# Nanobody substitutions against Hcp

The target is the type VI secretion system tube protein Hcp from a Betaproteobacteria bacterium.

Target sequence: MATDIFLKIDGMKGEATDVNHKDEVELLGWSWGVSEALISSGAGGIVGGTPKIGNFVVSKHLDKASPRLLEACLTAKHINEVVLTQRRAAGGKFSFLTITLKDVLISSLGDSDTGADPRPTENVAFVFSKVIYEYVPQKPSGQPDTPLLLRWDVKTNKKFRGSIQ

Starting nanobody, numbered sequentially along the chain: QVQLQESGGGLVQAGGSLRLSCAASGSSIRNLIVGWYRQAPGKQRELVAHSLISGATIYADSVKGRFTISRDNAKNTVYLQMNSLKPEDTAVYYCNAIALEEDTGDEQYWGQGTQVTVSS

All structures and binding effects described here come from computation rather than measurement.

## Contacts around target Leu149

Q: Nanobody Ile53, in CDR2, packs against target Ile132, Glu134 and Leu149, while Glu102, in CDR3, grazes target Lys159. Is there any binding benefit from changing isoleucine 53 to histidine and glutamate 102 to glutamine?

A: None: the pair is a large predicted liability, so the starting design remains the parent sequence, the best so far. No reliable bound structure emerges. A polar ring may suit this largely hydrophobic patch poorly, though the two substitutions cannot be separated.

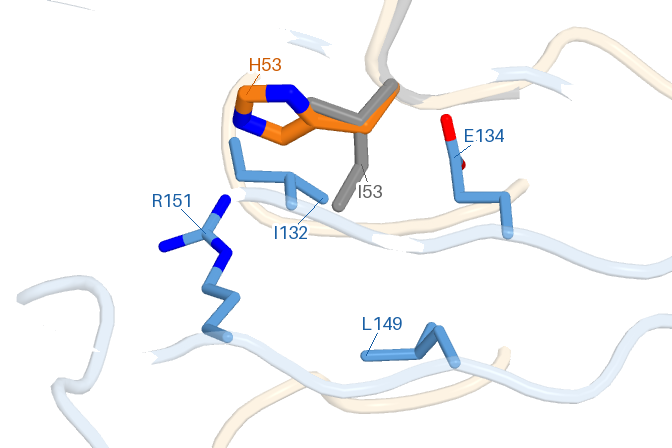
Isoleucine 53 to histidine near target Ile132, Glu134 and Leu149, with the old side chain gray, the new one orange and target residues blue. Here and below, any dashes link polar atoms that lie close in one sampled model; the discussion ignores those that don't recur across predictions.

Q: In CDR1, Gly26 brushes target Ile164, and Ile33 rests on target Glu134, Pro147 and Leu149. Is changing glycine 26 to serine and isoleucine 33 to valine enhancing, neutral or detrimental?

A: Detrimental to predicted affinity. Ser26 only skims target Gln165, and the shorter Val33 no longer reaches Glu134. The nanobody also loses hydrogen bonds from Asn31 to target Arg151 and from Tyr37 to target Thr146, which may contribute.

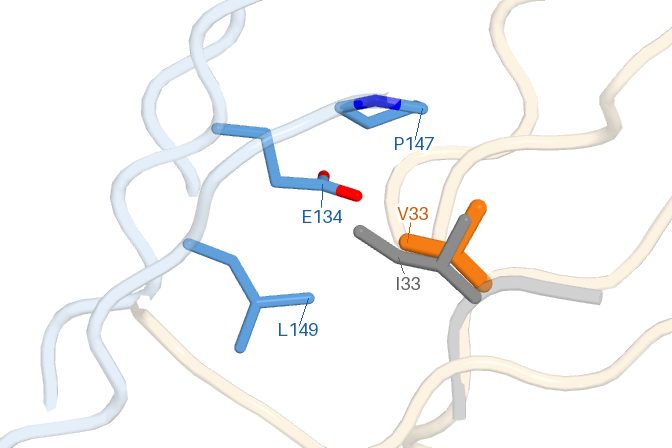
Isoleucine 33 to valine beside target Glu134, Pro147 and Leu149.

Q: Ile58, in CDR2, contacts target Phe94, Val136 and Pro144; Leu100, in CDR3, contacts target Leu149, Leu150, Arg151 and Lys159. Before I order isoleucine 58 to valine with leucine 100 to aspartate, does the pair hurt binding?

A: No, it is predicted to help, and both substitutions enter the parent sequence. Val58 keeps the same partners. Asp100 forms a salt bridge with Lys159 and a hydrogen bond to the Arg151 backbone, while nanobody Ser54 gains a hydrogen bond to target Thr98. Placing an acid beside basic residues plausibly helps, although its effect is not isolated.

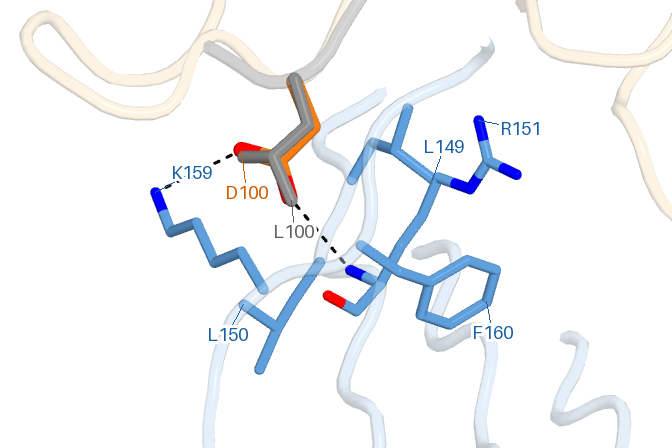
Leucine 100 to aspartate among target Leu149, Leu150, Arg151 and Lys159.

## CDR2 and the target's strands

Q: Ser54, in CDR2, hydrogen-bonds to target Thr98 and, through its backbone, to target Glu134. Ile98, in CDR3, touches target Pro147. Would changing serine 54 to proline and isoleucine 98 to leucine improve our hit?

A: No, the prediction is a setback. Pro54 lies against target Val83 and Thr98 but loses both hydrogen bonds, as expected without a hydroxyl or backbone NH. Leu98 shifts to target Leu149, and nanobody Asn31 loses side-chain contact with target Arg151.

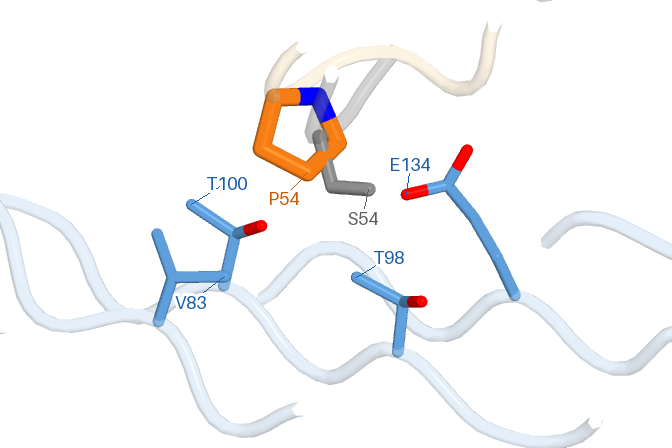
Serine 54 to proline near target Val83, Thr98 and Glu134.

Q: Gly26 lies at the fringe by target Ile164, and Ile53 sits on target Ile132, Glu134 and Leu149. Where does a design with glycine 26 to arginine and isoleucine 53 to methionine stand relative to the parent sequence?

A: Behind it in predicted binding. Arg26 remains peripheral. Met53 keeps the old contacts and reaches target Arg151, but nanobody Asn31 loses its side-chain hydrogen bond to that arginine, and Ser54 its bond to target Thr98. The longer methionine may disturb its neighbours.

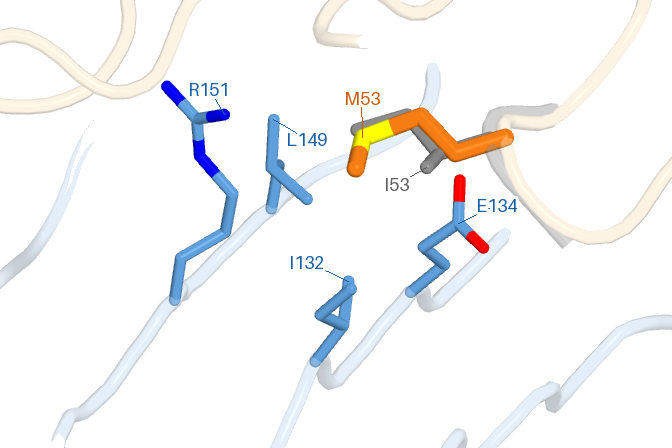
Isoleucine 53 to methionine beside target Ile132, Glu134, Leu149 and Arg151.

Q: Ile33 now touches target Pro147 and Leu149, and Val58 touches target Phe94, Val136 and Pro144. Can I order isoleucine 33 to valine with valine 58 to isoleucine without worrying about losing binding?

A: No, predicted binding drops. Val33 retains only Pro147, Ile58 adds target Ser95, and the bond from nanobody Ser54 to target Thr98 disappears. Thinner packing at 33 or extra bulk at 58 could be responsible.

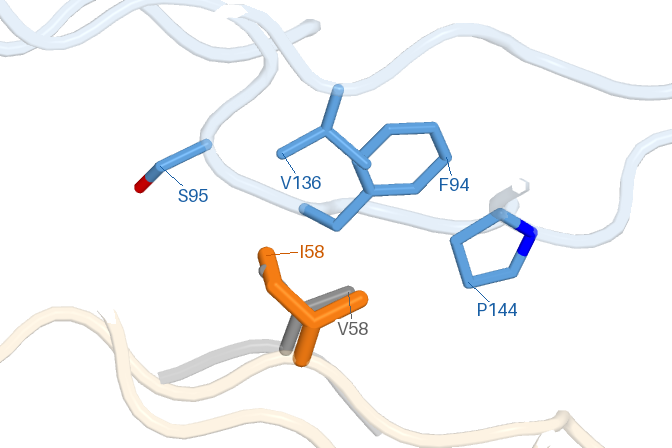
Valine 58 to isoleucine beside target Phe94, Ser95, Val136 and Pro144.

## CDR1 and the target's C-terminal region

Q: Asn31, in CDR1, hydrogen-bonds to target Arg151 and touches target Gly162; Glu102 skims target Lys159 and Arg161. Does binding benefit from asparagine 31 to aspartate with glutamate 102 to proline?

A: Yes, there is a predicted benefit, and both substitutions are carried forward. Asp31 makes a salt bridge with Arg151 and a hydrogen bond to the Gly162 backbone, while Pro102 settles against Arg161. Charge pairing is a likely contributor, and proline may also stiffen CDR3.

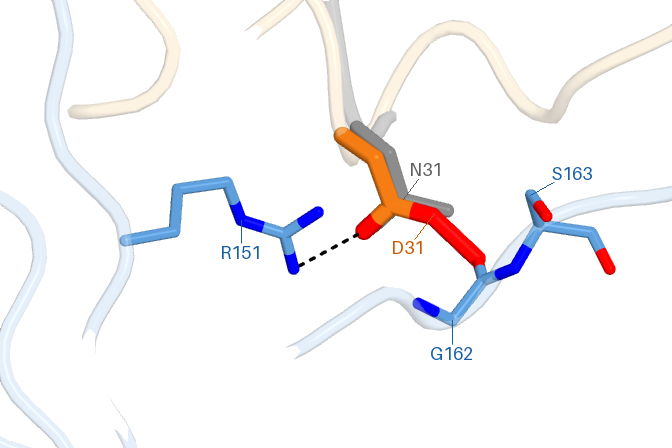
Asparagine 31 to aspartate near target Arg151, Gly162 and Ser163.

Q: Ser27, in CDR1, lightly contacts target Ser163 and Ile164; Ser54 bonds to target Thr98 and Glu134. How would you classify serine 27 to leucine with serine 54 to asparagine: enhancing, neutral or detrimental?

A: The computed effect is detrimental. Leu27 stays marginal, and Asn54 touches target Val83 and Thr98 without either hydrogen bond. Nanobody Ser28 gains a backbone bond to Ser163, but Asp31 loses its salt bridge to target Arg151. The losses apparently outweigh the gains.

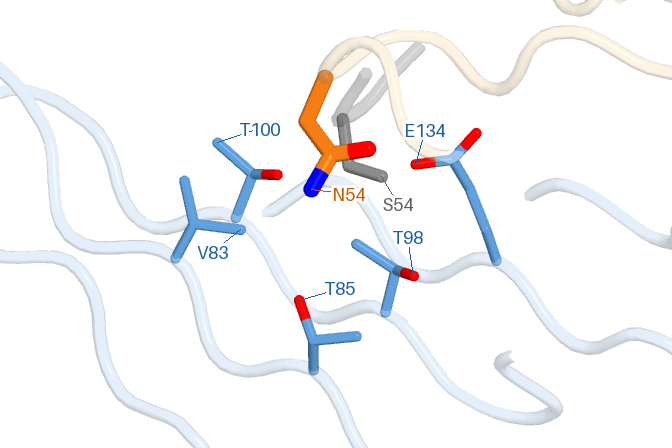
Serine 54 to asparagine near target Val83, Thr98 and Glu134.

Q: Ile33 packs against target Glu134, Pro147 and Leu149. Before isoleucine 33 to histidine goes on the order sheet, does it hurt binding?

A: Yes, predicted binding suffers greatly. His33 keeps all three partners and even hydrogen-bonds to Glu134, while nanobody Ser54 loses its bond to target Thr98 and Pro102 leaves target Arg161. The contacts alone hardly explain so large a drop; burying a rigid, polar ring here may be costly.

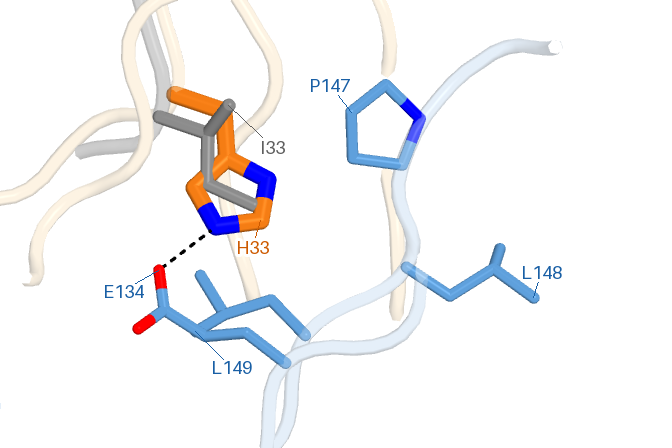
Isoleucine 33 to histidine beside target Glu134, Pro147 and Leu149.

Q: Val34, in CDR1, has no consistent contact with the target. Would swapping the parent sequence for a design with valine 34 to methionine improve our hit?

A: No, it is predicted to be a lateral change and is not kept. Met34 also stays off the target, probably explaining the tolerance, although nanobody Pro102 loses contact with target Arg161.

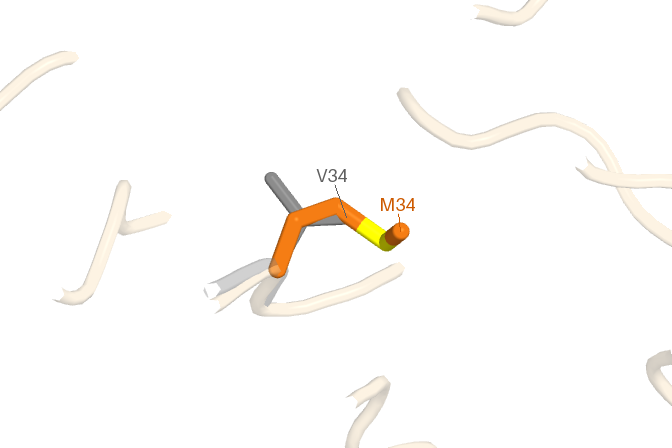
Valine 34 to methionine, with no target residue close enough to be drawn.

## Around target Thr98 and Glu134

Q: Gly26 grazes target Ile164, and Ser54 bonds to target Thr98 and Glu134. Where does glycine 26 to leucine with serine 54 to threonine stand against the parent sequence?

A: It is predicted to fall behind. Leu26 makes only glancing contacts. Thr54 meets target Val83 and Thr98 but forms neither hydrogen bond despite having a hydroxyl, suggesting that serine's small size matters too.

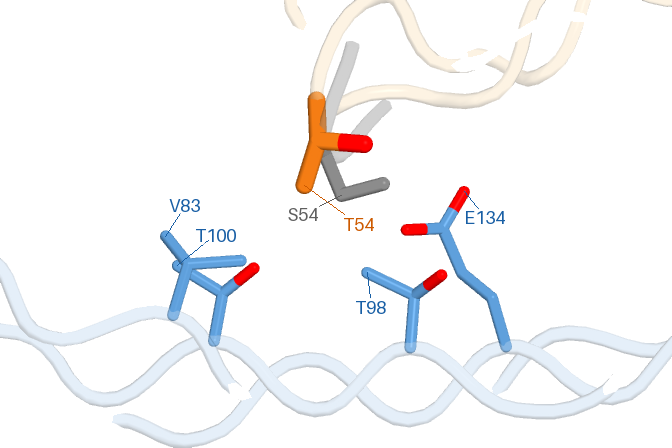
Serine 54 to threonine near target Val83, Thr98 and Glu134.

Q: Ser54 has the same two bonds, and Asp106, in CDR3, now only brushes target Leu148 and Leu149. Can I order serine 54 to isoleucine with aspartate 106 to glutamine without risking binding?

A: No, binding is expected to weaken. Gln106 packs against Leu148 and hydrogen-bonds to the Leu149 backbone. Ile54, however, trades both bonds for contact with target Val83 and Thr100, the likelier source of the loss.

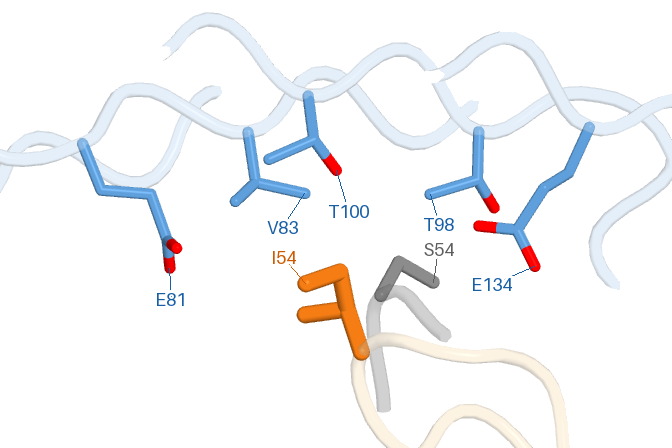
Serine 54 to isoleucine near target Val83, Thr98, Thr100 and Glu134.

Q: Ile53 covers target Ile132, Glu134 and Leu149, and Pro102 rests on target Arg161. Is anything gained in binding from isoleucine 53 to valine with proline 102 to phenylalanine?

A: Nothing: the pair is a predicted liability. Val53 no longer reaches Ile132, and Phe102 moves to target Leu149 and Leu150. Nanobody Asp103 gains a salt bridge to target Lys159, but Asp31 and Ser54 each lose a hydrogen bond. Either substitution could be unsettling the loops.

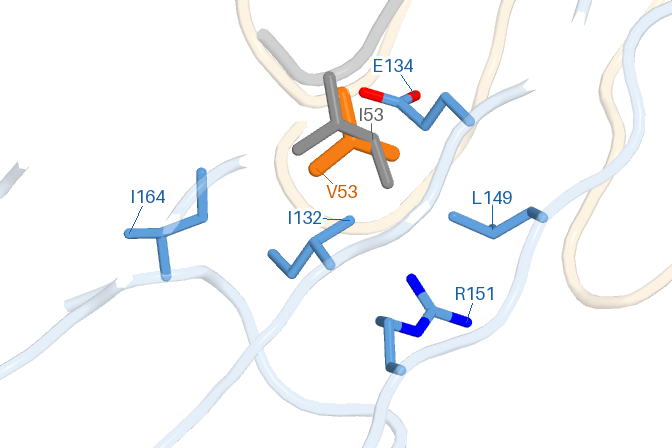
Isoleucine 53 to valine beside target Ile132, Glu134 and Leu149.

## Along the target's Pro147 to Leu149 segment

Q: Gly26 skims target Ile164, and Ile33 contacts target Glu134, Pro147 and Leu149. Is glycine 26 to tyrosine with isoleucine 33 to valine enhancing, neutral or detrimental?

A: Neutral in the prediction, so the parent sequence stays. Tyr26 makes no lasting contact, and Val33 touches only Pro147. A new hydrogen bond from nanobody Ser27 to target Arg161 may compensate, so valine at 33 does not always mean a net loss.

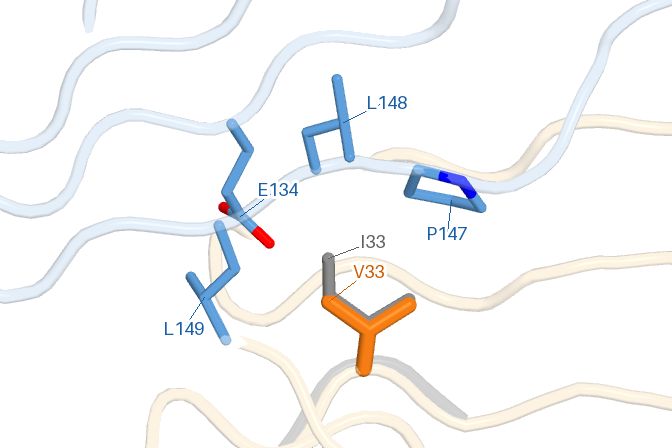
Isoleucine 33 to valine near target Glu134, Pro147, Leu148 and Leu149.

Q: Asp106 has only slight contact with target Leu148 and Leu149. Before I order aspartate 106 to asparagine, does it hurt binding?

A: No, it helps predicted binding and joins the parent sequence. Asn106 packs against Leu149 and hydrogen-bonds to its backbone, contacts that aspartate made in the starting design. A neutral amide, which can donate a hydrogen bond, probably suits this leucine-rich stretch better than a charge.

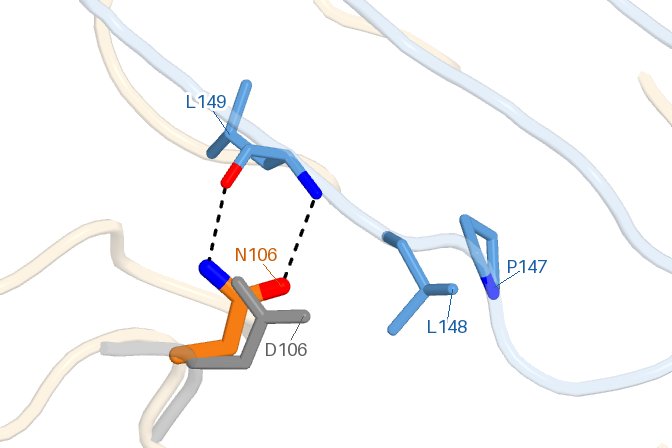
Aspartate 106 to asparagine beside target Pro147, Leu148 and Leu149.

Q: Ile33 lies on target Glu134, Pro147 and Leu149, while Ala56, in CDR2, grazes target Ser95 and Thr98. Would isoleucine 33 to methionine with alanine 56 to asparagine improve our hit?

A: No, the modelled change is lateral, and neither is kept. Met33 adds target Leu148. Asn56 hydrogen-bonds to target Thr85 and Thr98, but nanobody Ser54 loses Thr98, so one interaction may simply replace another.

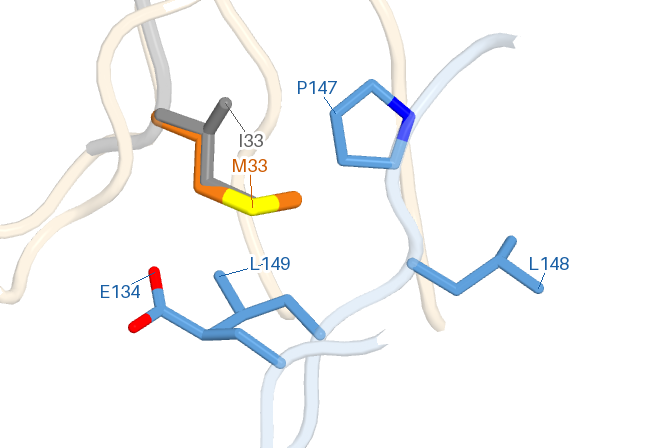
Isoleucine 33 to methionine beside target Glu134, Pro147, Leu148 and Leu149.

## CDR3 and CDR2 contacts

Q: Pro102 leans on target Arg161. Where does proline 102 to threonine stand relative to the parent sequence?

A: Level with it in predicted binding, so proline stays. Thr102 makes a backbone hydrogen bond to target Lys159 as nanobody Glu101 loses one. This apparently even exchange suggests that proline is not essential.

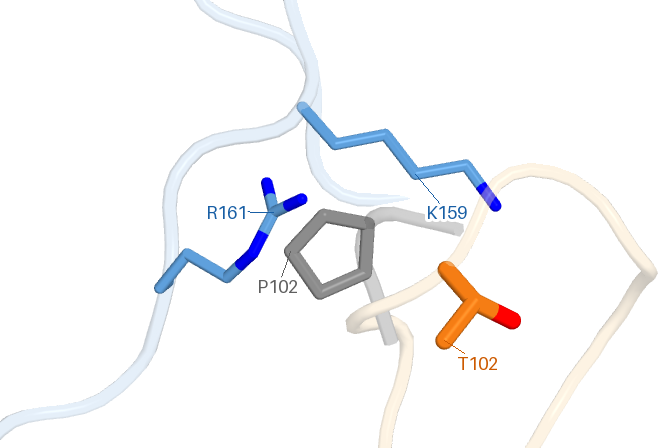
Proline 102 to threonine near target Lys159 and Arg161.

Q: Ile53 contacts target Ile132, Glu134 and Leu149, and Ser54 bonds to target Thr98 and Glu134. Can I order isoleucine 53 to leucine with serine 54 to leucine and expect to keep binding?

A: No, the prediction is for weaker binding. Leu53 keeps its partners and adds target Arg151, but Leu54 touches only target Thr100. Losing both of serine's hydrogen bonds is again a plausible cause.

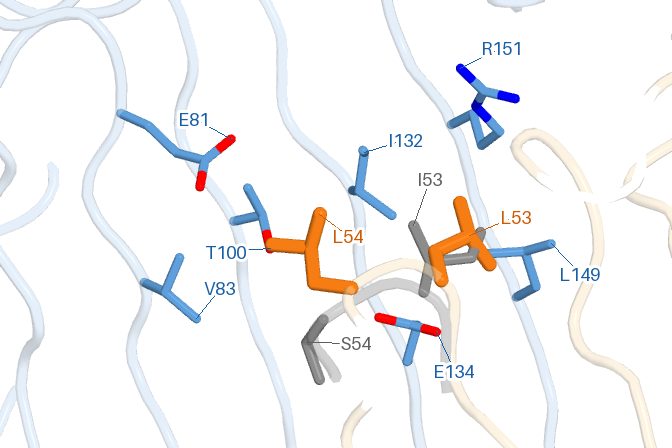
Isoleucine 53 to leucine and serine 54 to leucine near target Thr100, Ile132, Glu134, Leu149 and Arg151.

## The whole interface

The best design combines asparagine 31 to aspartate, isoleucine 58 to valine, leucine 100 to aspartate, glutamate 102 to proline and aspartate 106 to asparagine. Its interface is confidently modelled, and its predicted binding is far better than the starting design's.

Final sequence: QVQLQESGGGLVQAGGSLRLSCAASGSSIRDLIVGWYRQAPGKQRELVAHSLISGATVYADSVKGRFTISRDNAKNTVYLQMNSLKPEDTAVYYCNAIADEPDTGNEQYWGQGTQVTVSS

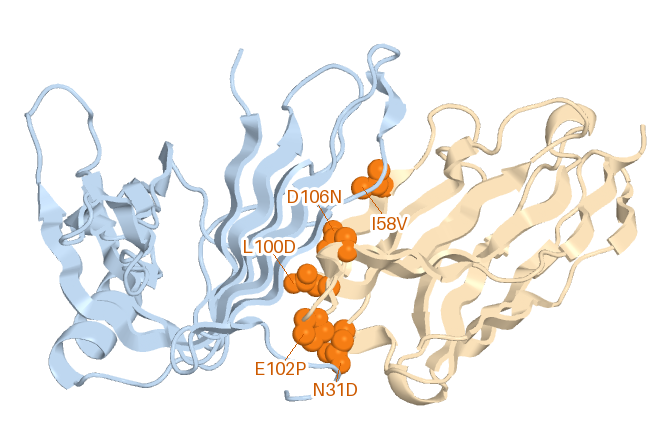
The final complex, with the target pale blue, the nanobody pale orange and side chains that differ from the start as orange spheres.

The predictions favor acids at nanobody positions 31 and 100, facing target Arg151 and Lys159, and a neutral amide at 106 against the target's Leu149 backbone. They favor aliphatic side chains in between: Ile33 on target Pro147 and Leu149, Ile53 on target Ile132 and Leu149, and Val58 on target Phe94, Val136 and Pro144. Framework residues Tyr37, Leu47 and Asp61 contact target Thr146, Pro144 and Gln143, respectively, but are never varied. Nanobody positions 34 and 102 allow some latitude.

The predictions also favor keeping the small Ser54, bonded to target Thr98 and Glu134. Every design replacing Ser54 or Ile53 fares worse, though each carries a second substitution. The clearest things to avoid are histidine at 33 and, less certainly, anything larger than serine at 54 or extra packing that costs existing hydrogen bonds.